The target is the cobalamin (vitamin B12) biosynthesis protein CbiX from Negativicutes.

Target sequence: MMNIGIVVLGHGSRASVGEANQVVFQVTDMVKARAGHDLVETAIMNRKSGLQDLPGAVRKLIARGARRVIIVPMFFANGMHIQSDIPEEINALKQEFPDVAITMTPHIGADPRIADILMERVQEVL

Starting binder sequence: HRHATPEDVRALGDRVETFLDALRREVAGDPSFLKEVESLRRDLAEVRGSDDDPDEQVFELKQVMDLGADLRVLSRLVAAAEAAQ

Predicted structure:
């Protein structure tokens, strides 16, 4: 039986307590509820936040029994980290844990559901 | 070898500053987005003034750039939604 871990990866902010960081954790809780299990972790890219980073989140899931880890970037743009630092971190983690499947999904981008949310908000003020 | 030099930090910092200047002009009509751009400019200044090693400084500069890129995508989506009204 394969245990699947999920990492919700957000930008975050430099302050450890802030709305940008709180939103990533809130979305993680929503993902956890939908997944129906607790093998779901938050990772914050901003190192000055003092919050859990990507390697920390992945190692925590593996220690809790995950044998497949799926990293979901909560980003709109195909940024510099997606193109460089995140792949490098994933490759290092694959070498550390060769028996664990570690993959990254596409980032959110311009998903149609974002447009649906925006139009709903527009309609609320008409 | 993938180690950043002080020259790499300076060049990337200049690129981020140029990007944020252009973004500031693009969102000039929206006080909320302007506030976010100014927050990113403060972060840029903090990174450039830090005594972190060049590799860490480059990582932080990429972070500022990526936050700005996300902000730009969001501002354009909001502008498109407002134009449709």
């Amino acid at each position: 039986m394969m245990n699947i871990g999920i990492v919700v990866l957000g930008h975050g902010s430099r302050a450890s307590v802030g709305e940008a960081n709180q939103v990533v954790f809130q979305v993680t809780d929503m993902v956890k509820a939908r997944a129906g299990h607790d093998l779901v972790e938050t990772a914050i890219m901003n190192r000055k936040s003092g919050l859990q980073d990507l390697p920390g989140a992945v190692r925590k899931l593996i220690a809790r029994g995950a044998r497949r880890v799926i990293i979901v970037p909560m980003f709109f743009a195909n940024g510099m980290h997606i193109q460089s630092d995140i792949p490098e971190e994933i490759n290092a983690l694959k070498q550390e844990f060769p028996d664990v499947a570690i993959t990254m999904t596409p980032h959110i981008g311009a998903d149609p559901r974002i447009a649906d949310i925006l139009m709903e908000r527009v309609q609320e003020v008409l | 070898h993938r180690h950043a030099t002080p020259e790499d930090v300076r060049a990337l910092g200049d690129r981020v500053e140029t990007f944020l200047d252009a973004l500031r002009r693009e969102v000039a009509g929206d006080p909320s987005f302007l506030k976010e751009v100014e927050s990113l400019r403060r972060d840029l200044a903090e990174v450039r003034g830090s005594d972190d090693d060049p590799d860490e400084q480059v990582f932080e500069l990429k972070q500022v750039m990526d936050l700005g890129a996300d902000l730009r995508v969001l501002s354009r989506l909001v502008a498109a939604a407002e134009a449709a009204q």

All structures, and every gain, loss or neutral effect described here, are computed rather than measured.

## Trial 1

The starting binder, as the first parent, receives Arg2→Leu + Asp43→Asn + Lys62→Phe. Loop residue Arg2 has no stable contact, and Asp43 in helix 2 grazes target Arg14. Lys62 in helix 3 touches target Met80 and His81, hydrogen-bonds to Ser84 and forms a salt bridge with Asp85.

The variant is predicted to bind worse than the parent. Phe62 retains only the Met80 contact, so the lost polar bonds are a plausible cause.

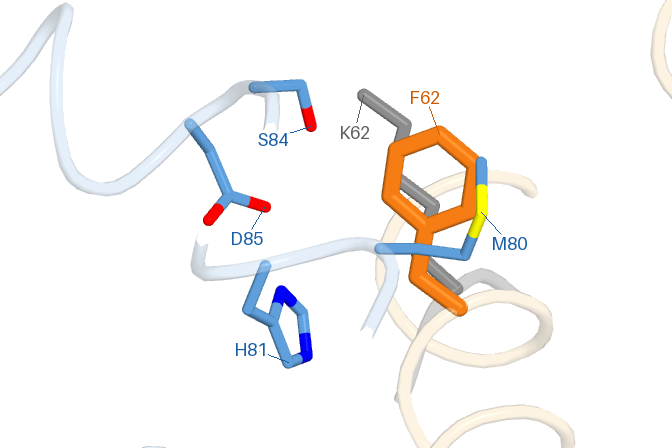
Lys62→Phe beside target Met80, His81, Ser84 and Asp85, with the old side chain gray, the new one orange and target residues blue. These views use one predicted model apiece and draw its polar contacts as dashes; the text counts only contacts that most of the models share.

## Trial 2

Lys62→Arg + Gln63→Tyr alters the same lysine and its neighbour, which hydrogen-bonds to target His81 and the His11 backbone. Interaction is expected to be disfavoured. Arg62 preserves the lysine's polar bonds. Tyr63 bonds to target Gly12 and Asn46 but gives up glutamine's side-chain bond to His81, which may matter more.

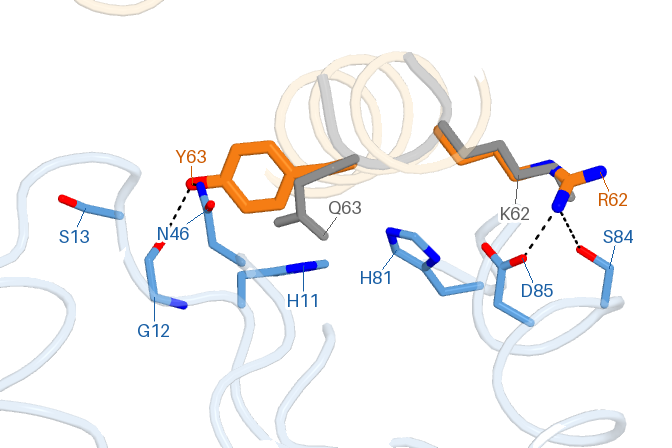
Lys62→Arg + Gln63→Tyr near target His11, Gly12, Asn46, His81 and Asp85.

## Trial 3

Lys62→Thr + Asp66→Phe replaces the lysine and a helix 3 aspartate that accepts hydrogen bonds from the backbone of target Met80 and His81. The model suggests greatly diminished binding and cannot place the binder reliably. Phenylalanine cannot accept those bonds, nor can threonine form a salt bridge, so both edits may contribute.

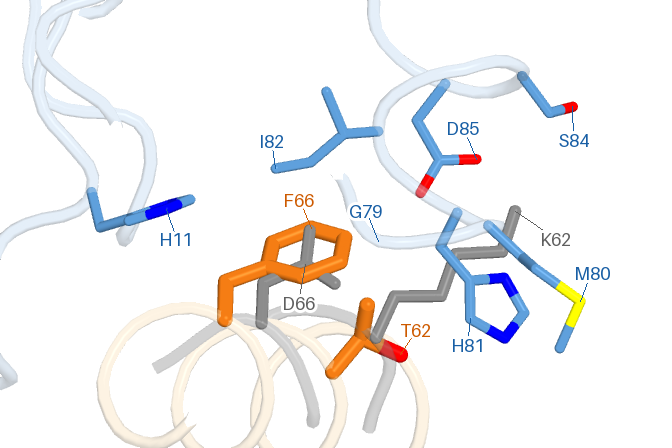
Lys62→Thr + Asp66→Phe with target Gly79, Met80, His81, Ser84 and Asp85.

## Trial 4

Glu56→Asp shortens a helix 3 residue paired with target Arg47. The edit is roughly neutral for predicted binding and is not kept. Asp56 maintains the salt bridge, suggesting that either length serves.

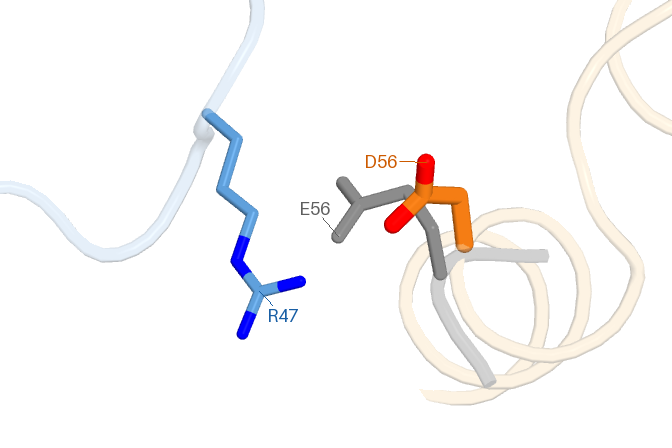
Glu56→Asp beside target Arg47.

## Trial 5

In Leu12→Met + Asp70→Asn, the helix 1 leucine rests against target Met80. Asp70, in helix 3, contacts target Phe75 and Phe76 and hydrogen-bonds to His11 and the backbone of Phe76 and Ala77.

Modelled binding is worse than the parent's. Met12 still meets Met80, and Asn70 keeps the hydrogen bonds but loses Phe75, while binder Gln63 loses its side-chain bond to target His81. A neutral amide may be a weaker acceptor than the carboxylate, although neither edit is tested alone.

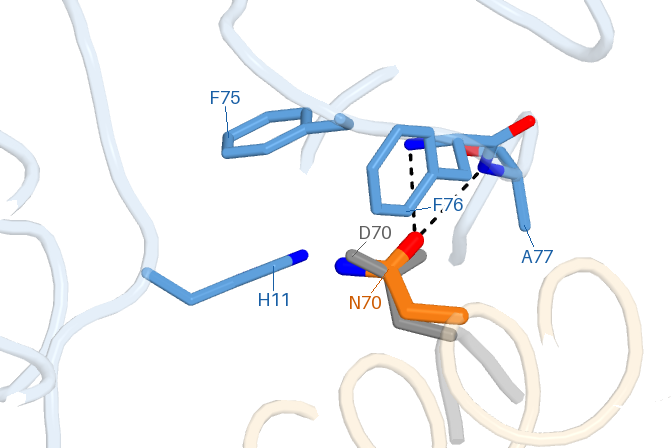
Asp70→Asn among target His11, Phe75, Phe76 and Ala77.

## Trial 6

Phe59→His + Leu67→Ser changes helix 3, where Phe59 lies against target Met45, Arg47, His81 and Asp85, and Leu67 against His11. The prediction disfavours this variant. His59 hydrogen-bonds to Arg47 but leaves Met45 and Asp85, and Ser67 hardly reaches His11. Reduced nonpolar contact probably outweighs the new bond.

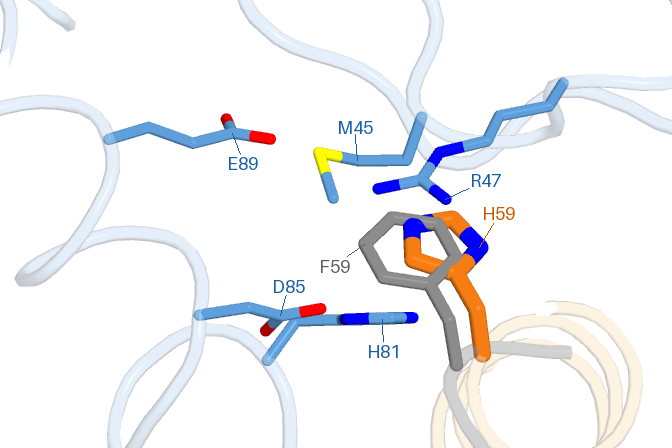
Phe59→His among target Met45, Arg47, His81 and Asp85.

## Trial 7

Arg15→Ile + Phe59→Asp replaces the same ring and a helix 1 arginine that brushes target Met80. According to the model, binding likely weakens. Ile15 makes no lasting contact. Asp59 pairs with target Arg47 in place of binder Glu56 but sits near target Asp85, so charge repulsion may compound the loss of the ring.

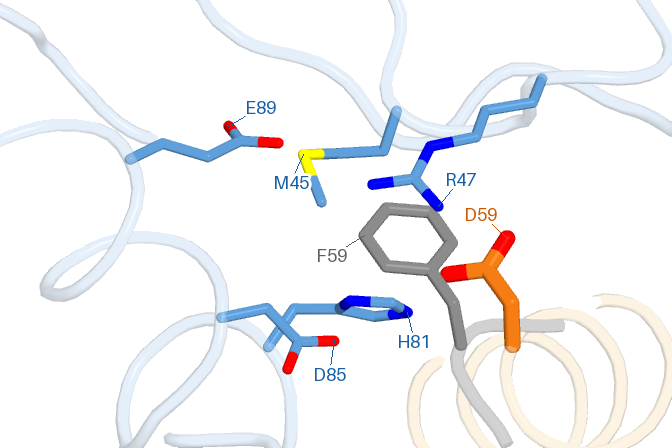
Phe59→Asp near target Met45, Arg47, Asp85 and Glu89.

## Trial 8

Phe59→Tyr + Leu67→Val revisits the ring beside target Met45 and the leucine against target His11. The pair benefits predicted binding, and the variant becomes the parent. Tyr59 preserves the ring's packing and gains a hydrogen bond to the Met45 backbone, although its own backbone bond to target His81 lapses. Val67 still touches His11. The hydroxyl may help by adding a polar bond without sacrificing aromatic surface.

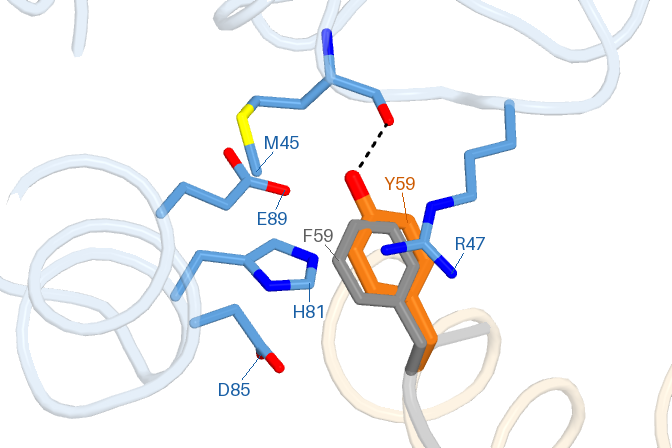
Phe59→Tyr among target Met45, Arg47, His81 and Asp85.

## Trial 9

Gln63→Tyr, now alone, replaces a residue that touches target Asn46 and bonds to His81 and the His11 backbone. Computed binding falls below the parent's. Tyr63 contacts target His11, Arg14 and Asn46 and bonds to the Gly12 backbone, but this apparently fails to offset the lost side-chain bond to His81.

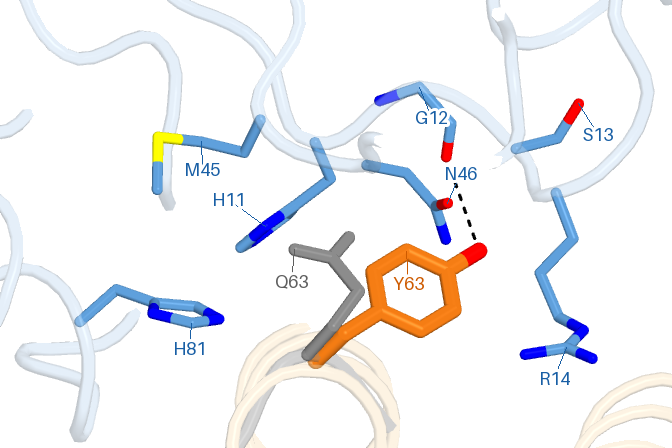
Gln63→Tyr near target His11, Gly12, Arg14, Asn46 and His81.

## Trial 10

Glu46→Asp shortens a helix 2 residue that forms a salt bridge with target Arg14. Interaction is expected to be essentially unaffected, and the parent stays. Asp46 only grazes Arg14, implying that this bridge contributes little.

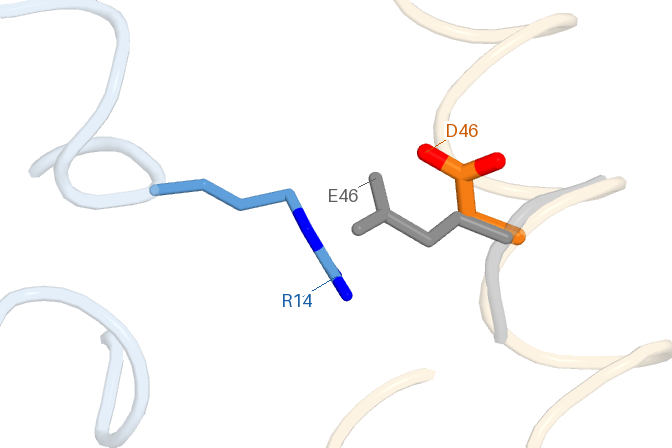
Glu46→Asp beside target Arg14.

## Trial 11

Glu56→Tyr puts a ring in place of the acid paired with target Arg47. The model points to diminished binding. Tyr56 leans on target Arg47 and Lys48 without a salt bridge, and binder Glu60 loses its bridge to Lys48. The ring seems a poor exchange for these charge pairs.

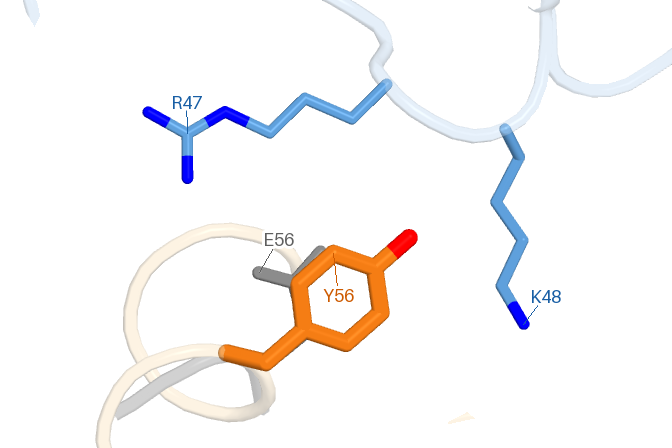
Glu56→Tyr beside target Arg47 and Lys48.

## Trial 12

Glu60→Arg + Asp70→Ile + Leu74→Ile lies within helix 3. Glu60 pairs with target Arg14 and Lys48, Asp70 bonds to His11 and the Phe76–Ala77 backbone, and Leu74 touches Phe76.

The combination is very harmful to predicted binding, and no dependable bound arrangement emerges. Arginine would presumably face like charges, and an isoleucine side chain cannot replace the hydrogen bonds of Asp70.

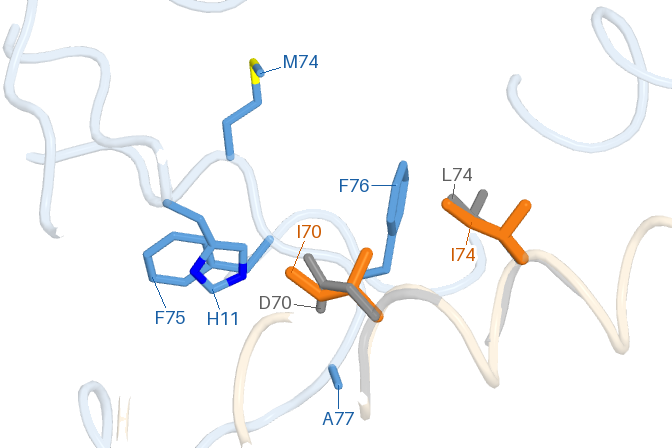
Asp70→Ile + Leu74→Ile, overlaid on the parent's pose, with target His11, Phe75, Phe76 and Ala77.

## Trial 13

Gln63→Ile places a branched nonpolar residue where the amide bonds to target His11 and His81. Relative to the parent, predicted binding is worse. Ile63 contacts target Met45, Asn46 and His81 but, like tyrosine, bonds to His81 only through its backbone, again implicating the side-chain bond.

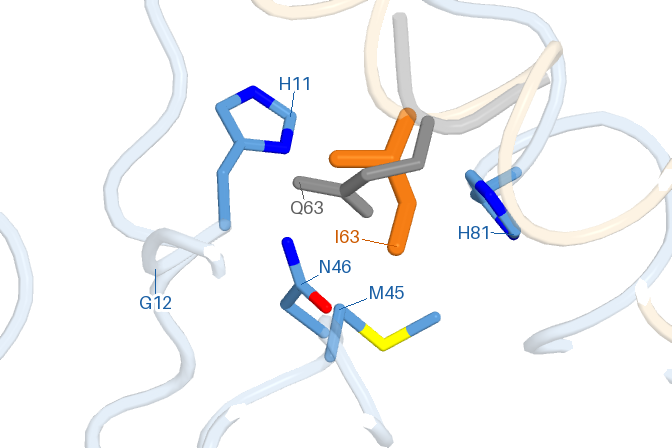
Gln63→Ile near target His11, Met45, Asn46 and His81.

## Trial 14

Gln63→Asp exchanges that same amide for a shorter acid. Interaction is expected to be favoured, and the edit is carried forward. Asp63 keeps the contact with target Asn46 and the hydrogen bonds to His81, while the bond to the His11 backbone disappears. A compact, charged acceptor may suit His81 better.

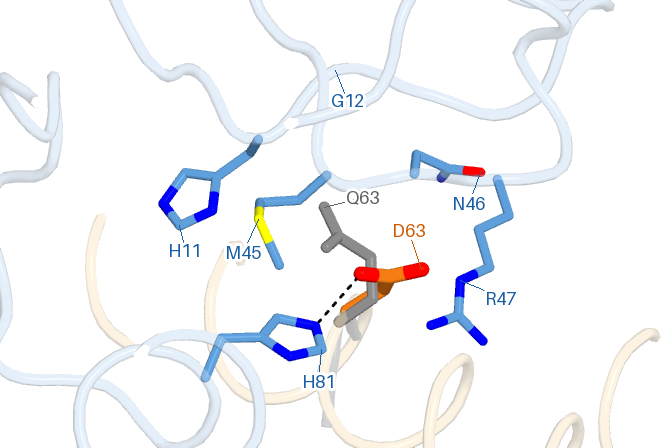
Gln63→Asp near target His11, Asn46, Arg47 and His81.

## Trial 15

In Arg24→Glu + Asp53→Ser + Ala69→Leu, neither Arg24 in helix 1 nor Asp53 in a loop has a persistent target contact. Ala69 in helix 3 skims target Ala77.

The model indicates enhanced binding, and all three edits enter the parent. Glu24 and Ser53 remain uninvolved, and Leu69 only brushes target Ala77 and Gly79. Binder Leu77 gains target Ala110, while binder Glu56 and Leu74 lose Arg47 and Phe76, respectively. These contacts do not clearly explain the gain.

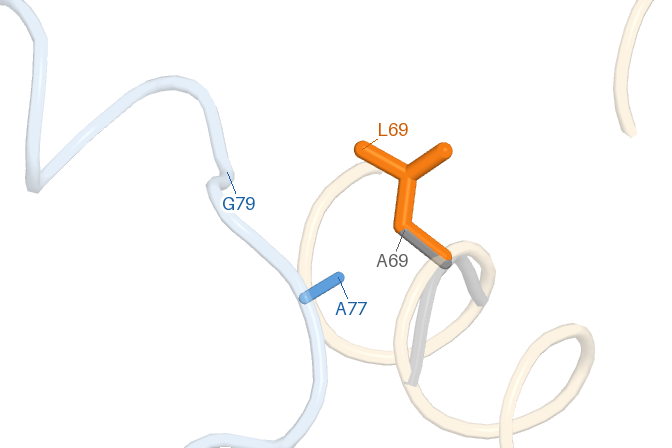
Ala69→Leu beside target Ala77 and Gly79.

## Trial 16

Glu46→Val + Lys62→Arg + Val67→Ile alters the salt-bridge partners of target Arg14 and Asp85 and the valine against target His11. The set is detrimental to modelled binding. Val46 touches Arg14 without a bridge, Arg62 keeps Asp85 but loses the bond to target Ser84, and Ile67 still meets His11. Since the Arg14 bridge appears dispensable in trial 10, the Ser84 bond or the added bulk may matter more.

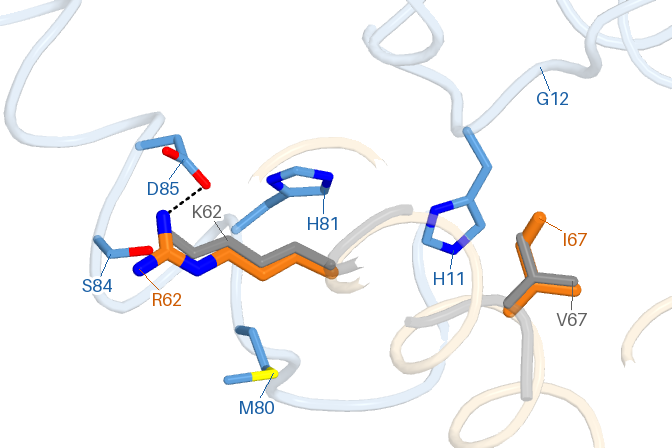
Lys62→Arg + Val67→Ile with target His11, Met80, His81, Ser84 and Asp85.

## Trial 17

Glu60→Tyr + Asp70→Glu replaces the acid bridging target Arg14 and Lys48 and lengthens the one bonded to target His11, Phe76 and Ala77. Predicted binding is far worse than the parent's. Tyr60 touches Lys48 without salt bridges, and Glu70 keeps the backbone bonds but loses the hydrogen bond to His11. Either loss could be responsible.

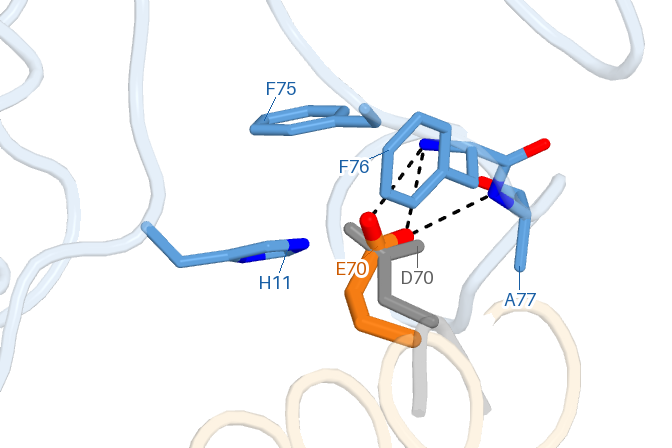
Asp70→Glu among target His11, Phe75, Phe76 and Ala77.

## Trial 18

Asp66→Glu lengthens the acid that sits against target Gly79 and Met80 and bonds to the Met80–His81 backbone. Interaction is expected to be strongly disfavoured. Glu66 keeps those bonds, but its packing shifts from Met80 to target His11 and His81, and binder Asp63, Asp70 and Leu77 lose packing contacts. The extra methylene probably disturbs how helix 3 sits.

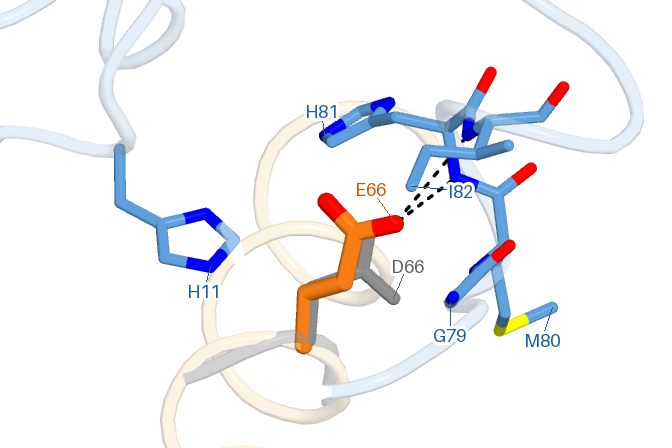
Asp66→Glu near target His11, Gly79, Met80 and His81.

## Final design and target preferences

The best design, from trial 15, carries Arg24→Glu + Asp53→Ser + Phe59→Tyr + Gln63→Asp + Leu67→Val + Ala69→Leu. It is predicted to bind far better than the start, with a confidently modelled interface.

Final sequence: HRHATPEDVRALGDRVETFLDALEREVAGDPSFLKEVESLRRDLAEVRGSDDSPDEQVYELKDVMDVGLDLRVLSRLVAAAEAAQ

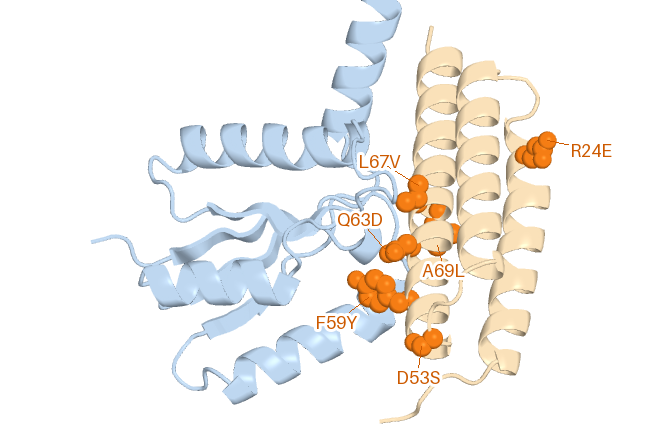
The final complex, with the target pale blue, the binder pale orange and side chains that differ from the start as orange spheres.

The predictions favour a binder whose helix 3 presents short acids to the target: Asp63 to His81, Asp66 to the Met80–His81 backbone, and Asp70 to His11 and the Phe76–Ala77 backbone. Single edits support the first two. Combined edits support Asp70, along with Tyr59 against target Met45, Glu60 between target Arg14 and Lys48, Lys62 beside target Ser84 and Asp85, and nonpolar Val67 against target His11. Binder positions 46 and 56 tolerate either acid.

The predictions argue against lengthening Asp66, placing tyrosine or isoleucine at 63, or placing tyrosine at 56. Variants with histidine or aspartate at 59, or with Glu60, Lys62 or Asp70 replaced, also fare worse. Overall, they favour keeping charge and side-chain length matched to the target's polar groups over adding bulk at those sites.